# A minibinder against a fungal ricin B lectin domain

This site asks a binder to cover nonpolar side chains while satisfying the backbone groups and charges scattered among them, across both strands and a long C-terminal loop. The target is a ricin B lectin domain-containing protein from Dothideomycetes, possibly one domain of a larger protein, and the binder is a helical minibinder of 79 residues.

Target sequence: MSDWIGANTYRIESYVDRRAAVALSAGGKADGTKVVIWNDDTAKNDQFDFVYAGVGQSGKDEYHIINRNSGTFLTYTEGATNDRLYGNTLSPRSSRTRWCVVPTRNRTGTYWIVASANPKMKMVPSGYKIANGSVVDIWAGAVDDKNCWWYLTLADDAVVQCPDIGRAAVPKL

Starting design: MSRFSEEFSRTYASASEMLEHIRELYLGIESDEELLEFSPFLQRIGRLMAPRLSEEEIEEFRDLLDDVALIKAARIRKQ

Predicted starting complex, target first:
């Protein structure tokens, strides 16, 4: 089951094999570092901050996804089929680092992670390969394509209690 | 009550004033714990405020949120 509660820190685990998690290749911190599948205990390299990025034109919450080891943003290039994902130290094109988290609603407790610029494009291990080092890209997969289903699991040190903002915190315009 | 909740216990004259206050808060974050709390906090504010903001103010809020993400990323790189 996923622990999704909005903006927070998560591991992104494949439905096909929950040990297969999204990570950056070799813990790389440079621009252009490949996004890959890696099994077991990549420490902070398989943990991501889903940072609230506002509401998009679709009316859905958007997120920047920042790797906790590298401080780089998960980035797609064009939002096209087979766009390889990479880590980017800058976010000069916020639309290319913006993602939506969409429940599959198929009783698995999984999510699609879709490119905000092209929401049909779902995060997926390329070619159904979940062995260590397999590349992650985006693909217009069918709703029943299990390779596009992800568990979002809270990191051990995630924030589980949101701060109380009280009624006075809401602006009176 | 968290520090962010206490800071947001006032009435703002405008959305721009509130957004400027949010910017001051994140620039003053000193601890990793506060940094982890800040984005969930901003998401709650965004959900409460979005119906009350103009299109221009929504864009200002999104720009602020992008700045927060950049600072969070930069702090991770400095660890």
């Amino acid at each position: 089951m996923s622990d999704w509660i909005g903006a927070n820190t998560y591991r992104i685990e494949s439905y096909v094999d929950r040990r297969a998690a999204v990570a950056l290749s070799a813990g790389g911190k440079a621009d252009g570092t490949k996004v890959v599948i890696w099994n077991d205990d990549t420490a902070k390299n398989d943990q991501f901050d889903f940072v609230y990025a506002g509401v998009g034109q679709s009316g859905k919450d958007e997120y920047h996804i920042i790797n906790r080891n590298s401080g780089t943003f998960l980035t797609y290039t064009e939002g096209a089929t087979n766009d390889r994902l990479y880590g980017n130290t800058l976010s000069p094109r916020s639309s290319r680092t913006r993602w939506c988290v969409v429940p599959t609603r198929n009783r698995t407790g999984t999510y699609w992670i879709v490119a905000s610029a092209n929401p049909k494009m779902k995060m997926v291990p390329s070619g159904y390969k979940i062995a260590n080092g397999s590349v992650v890209d985006i693909w217009a997969g069918a709703v029943d394509d299990k390779n596009c289903w992800w568990y979002l699991t809270l990191a051990d040190d995630a924030v589980v209690q949101c701060p109380d903002i009280g009624r006075a915190a809401v602006p009176k315009l | 009550m968290s520090r962010f909740s206490e800071e947001f216990s006032r009435t703002y004259a405008s959305a721009s004033e509130m957004l400027e206050h949010i910017r001051e808060l994140y620039l003053g974050i000193e601890s990793d714990e506060e940094l982890l709390e800040f984005s969930p906090f901003l998401q709650r504010i965004g959900r409460l405020m979005a119906p009350r903001l103009s299109e221009e103010e929504i864009e200002e809020f999104r720009d602020l949120l992008d700045d927060v993400a950049l600072i969070k990323a930069a702090r991770i790189r400095k660890q």

Binder helices 3 and 4 lie across the target's strands, while helix 1 and the loop after it meet the target's C-terminal tail. Each mutant is made from the incumbent, the best design so far, and compared with it. Every structure described here, and every gain, loss or lack of change, is calculated rather than measured.

## Helix 4 and the rim of the site

I76L, in helix 4, is predicted to be neutral. Leucine rests against target R68 and G71 just as isoleucine does, although binder A73 loses touch with G71. The position appears to accept either branching pattern.

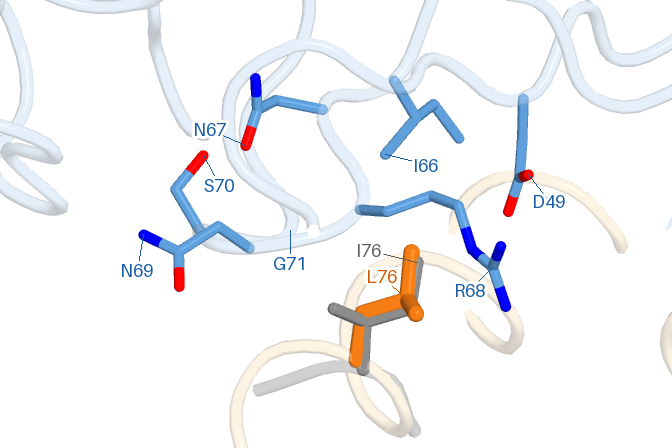
I76L beside target R68 and G71, with the old side chain gray, the new one orange and target residues blue. These views use one predicted model apiece and draw its polar contacts as dashes; the text counts only contacts that most of the models share.

E37F, in helix 3, makes no appreciable difference in silico. Glutamate lies against target V159, whereas phenylalanine only grazes V159 and Q161. A greasier side chain presumably offers little when it finds no surface to bury.

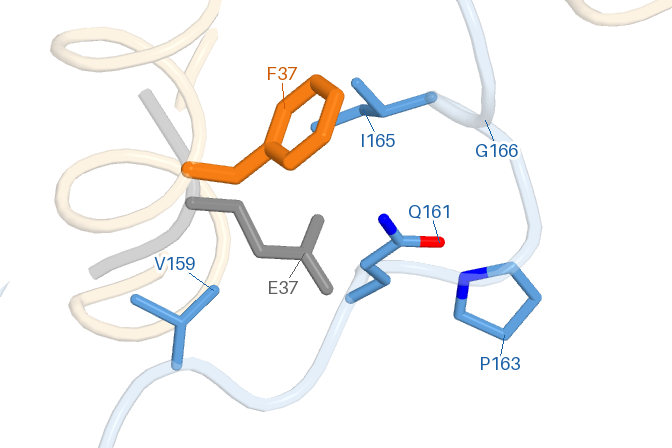
E37F with target V159, Q161 and P163.

L65M is predicted to be harmless. From helix 4, methionine covers target Y52 and A53 as leucine does, suggesting that a flexible nonpolar chain of similar size can do the same job.

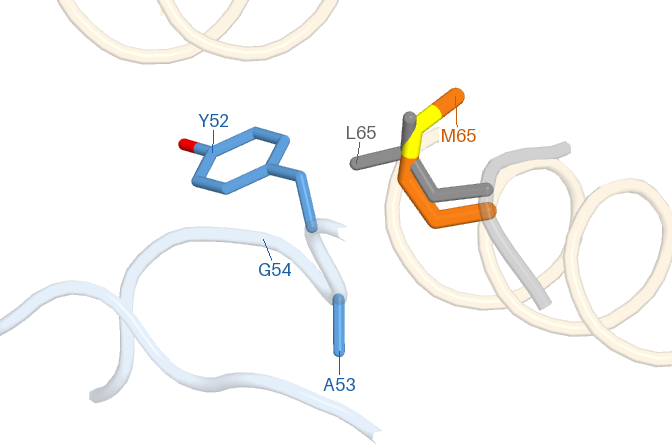
L65M with target Y52, A53 and G54.

For S5A, in helix 1, the predicted effect is neutral. Removing the hydroxyl removes a hydrogen bond to the backbone of target D164, and alanine merely brushes A169. Water may readily replace such a peripheral bond.

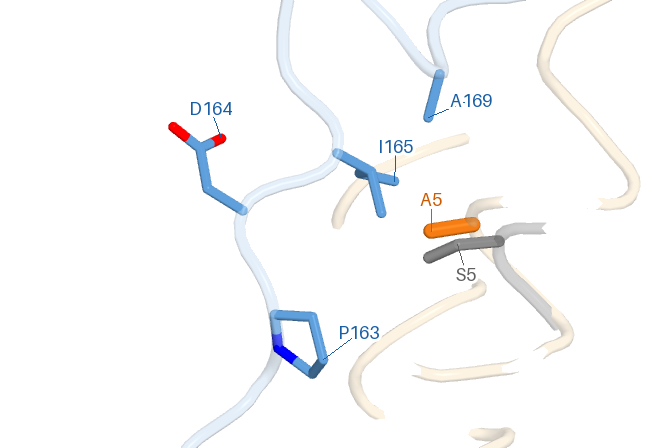
S5A with target D164 and A169.

E30S performs on a par with the incumbent in silico. This binder loop position has no lasting contact with the target as either residue, and a new contact elsewhere, between binder R52 and target L173, brings no evident benefit.

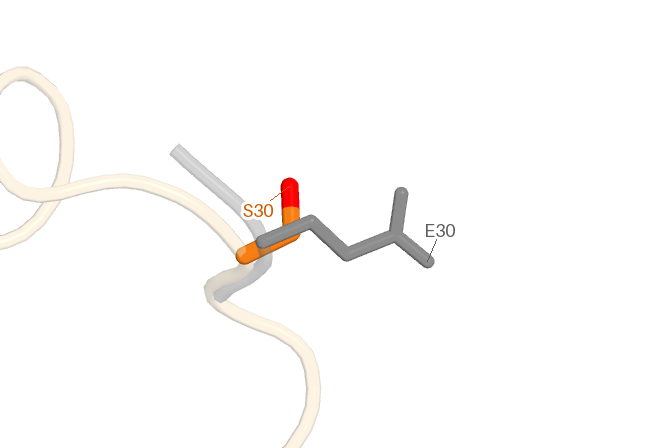
E30S, with no target residue near enough to be drawn.

E37A is predicted to be harmless. Alanine still reaches target V159, though binder L48 parts from V170. Together with E37F, this implies that the glutamate's charge contributes little. None of these mutations is kept, and the starting design remains the incumbent.

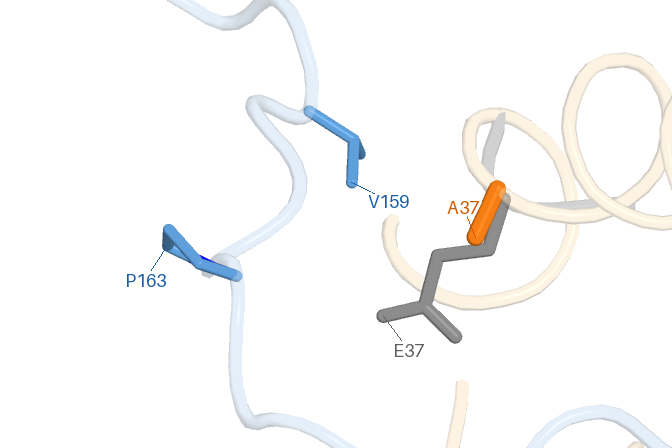
E37A with target V159 and P163.

## The Y52 strand and the tail of the target

G46S+R62E+L65I is predicted to be deleterious and is discarded. In helix 3, serine turns a glancing contact with target Y52 into a closer one with a hydrogen bond, and in helix 4 isoleucine keeps Y52 and A53 covered. Binder R62, however, had hydrogen-bonded to the backbone of target V55 and formed a salt bridge with target E62, and its replacement does neither, although it ends the like-charge approach to target R98. Binder D66 also trades its bond to target H64 for a salt bridge with R93. The charge reversal is a plausible cause, but the mutations are not separated.

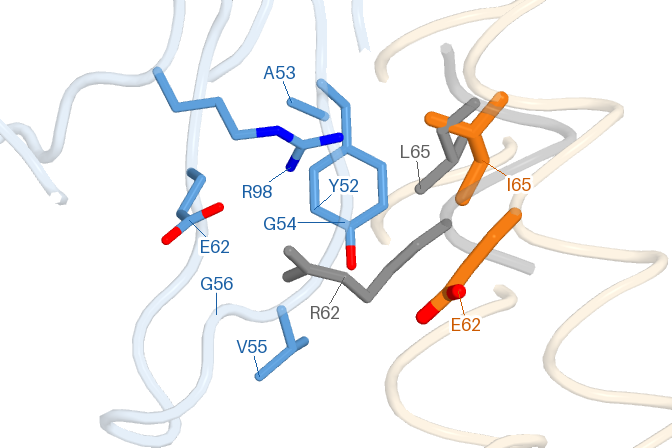
R62E and L65I with target Y52, V55, E62 and R98.

F8Y, in helix 1, comes out neutral in the predictions. Phenylalanine only skims target A169, while the tyrosine mutant forms a backbone-to-backbone hydrogen bond with it. Binder R52 gains target L173, but binder M18, R44 and L48 lose their hold on the tail, so the changes may cancel.

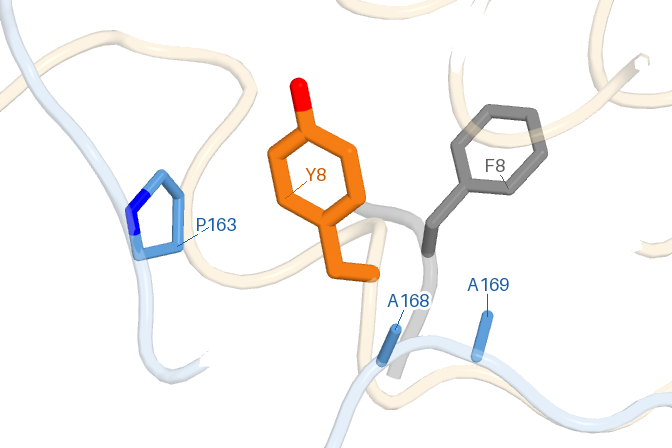
F8Y with target A168 and A169, the old binder superimposed on the new pose.

S39G is predicted to be harmless. This helix 3 position loses its hydrogen bond to the backbone of target Y52 and retains only a faint contact with A7. Glycine also tends to weaken helices, yet the design seems able to absorb the change.

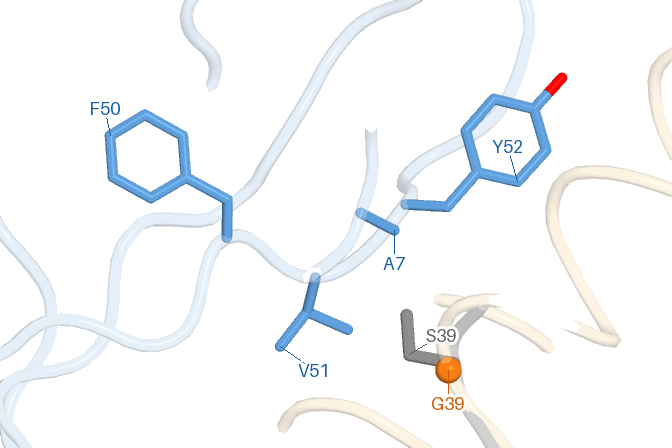
S39G with target A7, V51 and Y52.

F8V+L36F+R77Q underperforms badly in silico. The mutant cannot be placed reliably on the target, so its contacts are unknown. In the incumbent, binder F8 and L36 touch the target only lightly, while R77, in helix 4, bonds to the backbone of target G71 and lies against T89. Losing that long side chain, crowding position 36 or putting a β-branched residue in helix 1 could each contribute. The starting design still stands.

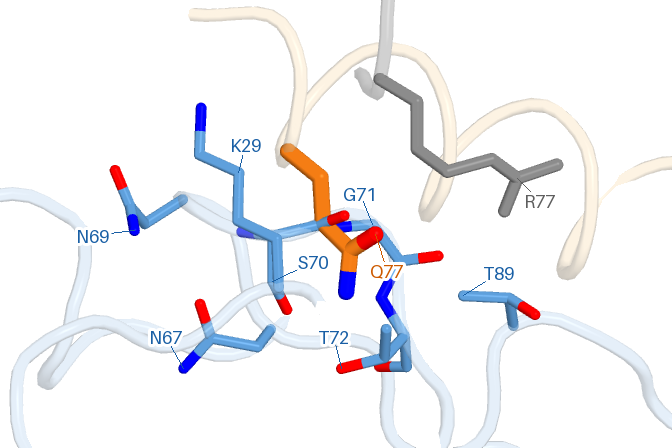
R77Q with target S70, G71 and T89, the mutant superimposed on the earlier design's pose.

## Helix 3 and its neighbors

A50W is predicted to be beneficial and becomes the incumbent. Alanine makes no steady contact from this part of helix 3, whereas tryptophan reaches target G54 and V55. Glycine leaves the strand's backbone exposed, and a broad indole ring probably suits that flat surface and the valine beside it. Binder I45 and M49 also gain contacts with target I165 and V170, respectively, while binder T11 releases K172.

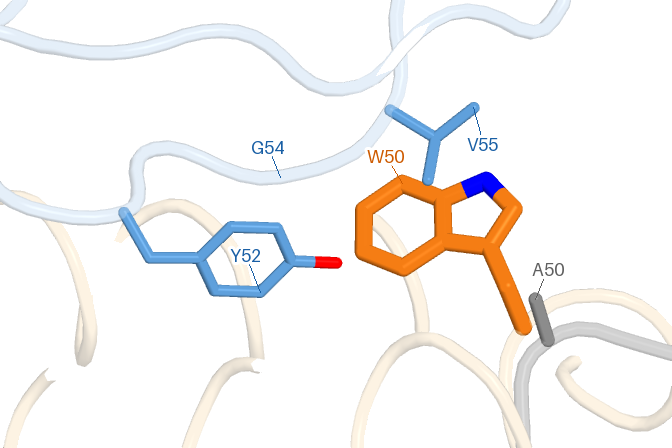
A50W with target Y52, G54 and V55.

R52L, added to the A50W design, is predicted to be neutral and is not retained. This helix 3 side chain exchanges a marginal contact with target V170 for an equally marginal one with L173, apparently too little burial to reward a hydrophobic residue.

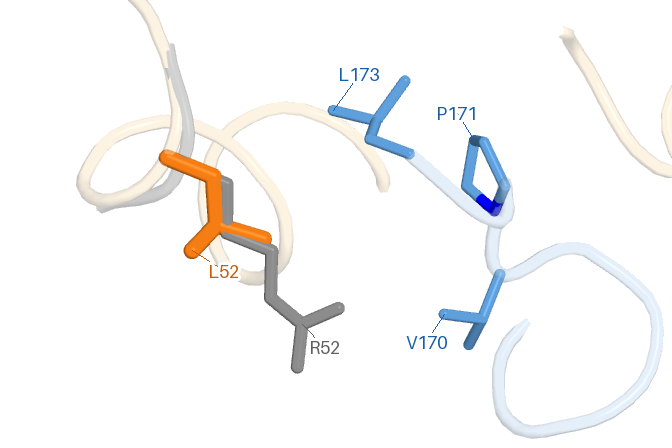
R52L with target V170, P171 and L173.

F8L+E33R+R44K outperforms the incumbent in silico and replaces it, carrying A50W forward. In helix 3, arginine at position 33 bonds to the backbone of target D157, where glutamate had no steady partner. A positive charge may also suit this acidic stretch. Lysine at position 44 gives up the arginine's contacts with target C162 and I165 and its bond to the P163 backbone, only grazing Q161 and C162.

Position 8, previously just touching target A168, now pairs its backbone with A169, and binder L36, L48 and R52 settle against target V159, A168 and V170, respectively. No single mutation can take the credit, particularly as F8Y forms the same backbone bond without a predicted gain.

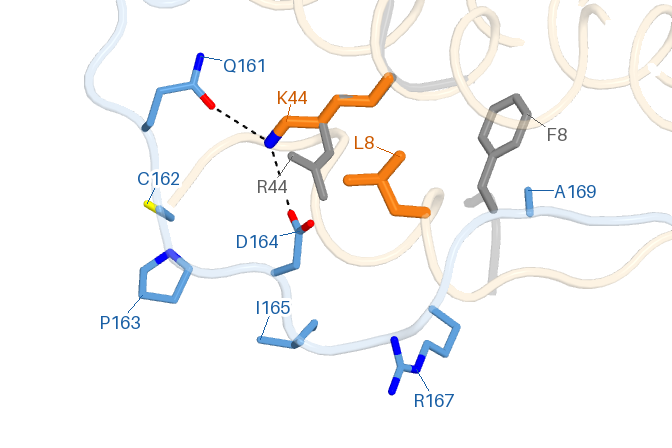
R44K and F8L with target C162, P163, I165 and A169.

W50V+R62Y+A73Y is predicted to be very harmful. Valine at position 50 no longer reaches target G54 and V55, although tyrosine at 62 touches G54 and preserves the bond to the V55 backbone. In helix 4, A73 had nestled among target I66, G71 and F73, whereas tyrosine lies against G71 and T89. The binder shifts and loses contacts with target V159, A168 and A169. Removing the tryptophan probably costs something, given A50W, and a ring may not fit at position 73, but their shares are unknown.

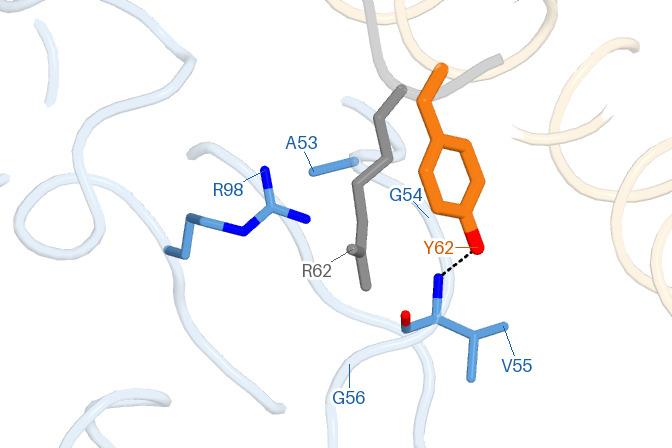
R62Y with target G54, V55 and R98.

## Contacts along the tail and helix 4

Y12E+S14Q+F61I falls far below the incumbent in silico. Binder Y12, in the loop after helix 1, lies against target A169 and pairs its backbone with K172, and glutamate keeps neither contact. Faint contacts of binder S14 with target P171, and of F61 in helix 4 with target Y52, also vanish. Binder L8, L48 and M49 lose their tail contacts, while M18, L25 and E37 gain others. The tyrosine may help position the tail, though replacing F61 could also disturb the binder's own fold.

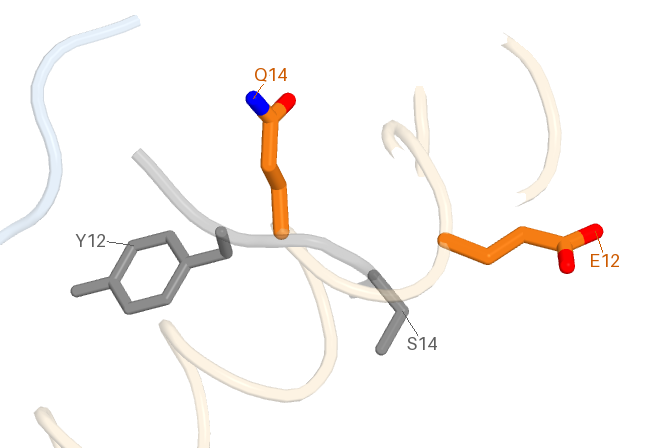
Y12E and S14Q, with the old binder superimposed on the new pose and no target residue near enough to be drawn.

M49Y, in helix 3, is predicted to be harmless but is not adopted. Methionine covers target V170 and P171, and tyrosine covers P171 and L173. Binder F61 gains target Y52, while binder L8, L48 and R52 lose contacts with the tail. The tail seems able to meet a bulky side chain in more than one way.

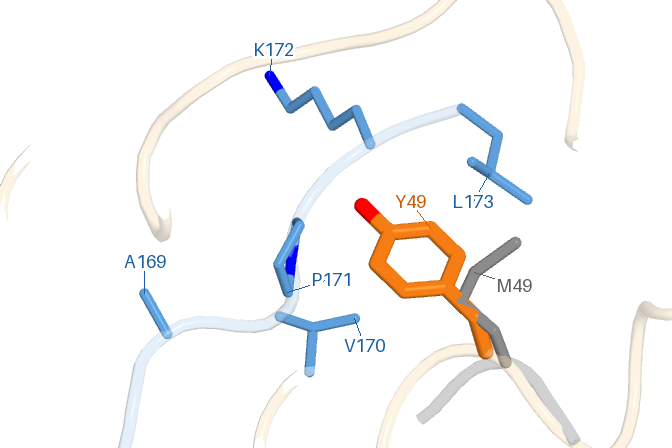
M49Y with target V170, P171 and L173.

R52F underperforms in silico. In this incumbent the arginine lies against target V170, whereas phenylalanine only brushes L173, and binder M49 loses V170 too. A largely exposed ring may be a poor substitute for a flexible, charged chain. The contacts do not fully explain the result, since leucine is tolerated here in the earlier background and M49Y loses the same V170 contacts without a predicted penalty.

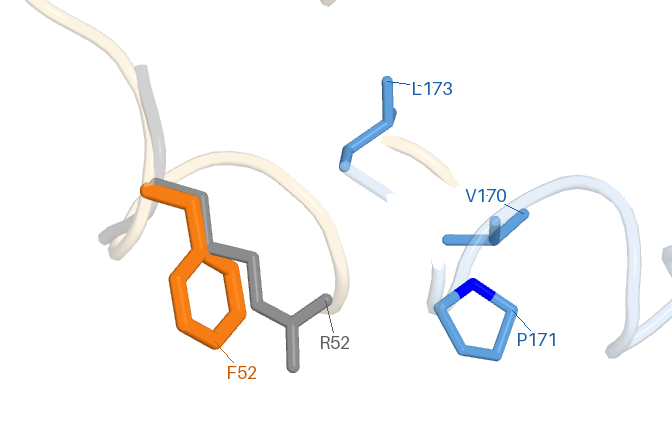
R52F with target V170, P171 and L173.

L65I+L70E+I76L, all in helix 4, is predicted to be deleterious. Each position keeps its target partners: Y52 and A53 for 65, P92 for 70, and R68 and G71 for 76. Farther away, binder L8, L48 and M49 lose contacts with the tail. Because I76L alone is neutral in the starting design, suspicion falls on a charge placed against nonpolar P92 or on β-branching at position 65. L65I also occurs in another underperforming mutant, but is never tested alone.

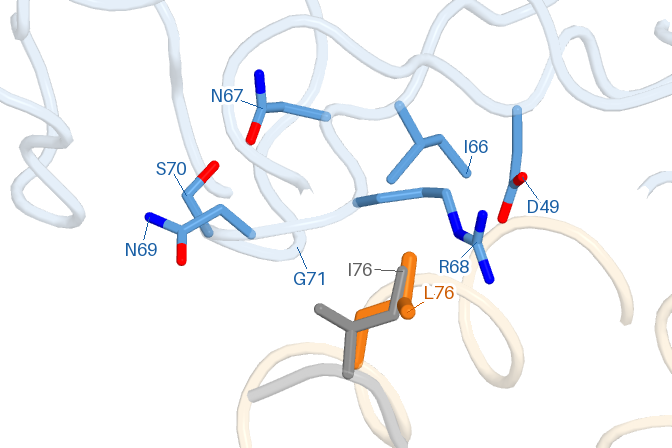
I76L with target I66, R68 and G71.

## What this target wants from a binder

The best design overall is F8L+E33R+R44K+A50W. It far outperforms the starting design in silico, and its interface is predicted with confidence.

Final design: MSRFSEELSRTYASASEMLEHIRELYLGIESDRELLEFSPFLQKIGRLMWPRLSEEEIEEFRDLLDDVALIKAARIRKQ

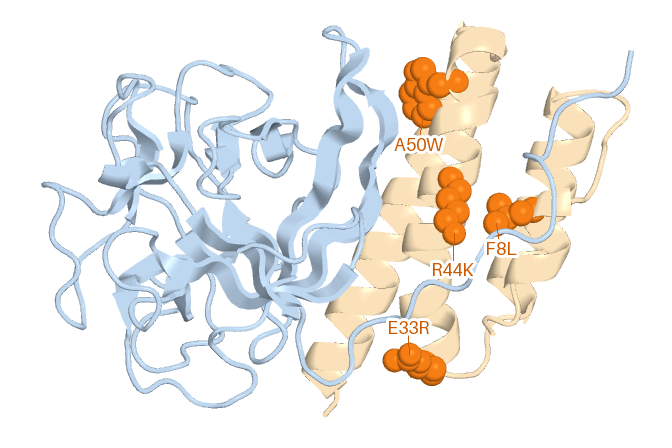
The final complex, with the target pale blue, the binder pale orange and side chains that differ from the start as orange spheres.

The predictions favor nonpolar coverage of the target's strands, flanked by polar anchors. The clearest preference is for tryptophan at binder position 50, over target G54 and V55. Leucine or methionine at 65 covers target Y52 and A53, and leucine or isoleucine at 76 meets R68 and G71. Small alanines at 69 and 73 sit close against target F73.

Among the modelled anchors, binder Q43 bonds to target A7, D61 and Y63, while binder R47, D66, D67 and K72 pair with target D61, R98, R93 and D49, respectively. These are never varied, so their importance is inferred from structure alone. Toward the tail, the predictions favor L8, R33 and K44 as a set, in a binder that keeps Y12 and a bulky residue at 49. Positions 5, 30, 37 and 39 tolerate the substitutions tried.

The predictions argue directly against phenylalanine at binder position 52. With less certainty, because the evidence comes from combined mutations, they disfavor acidic residues at 12, 62 and 70, isoleucine at 65, a large ring at 73 and the loss of R77.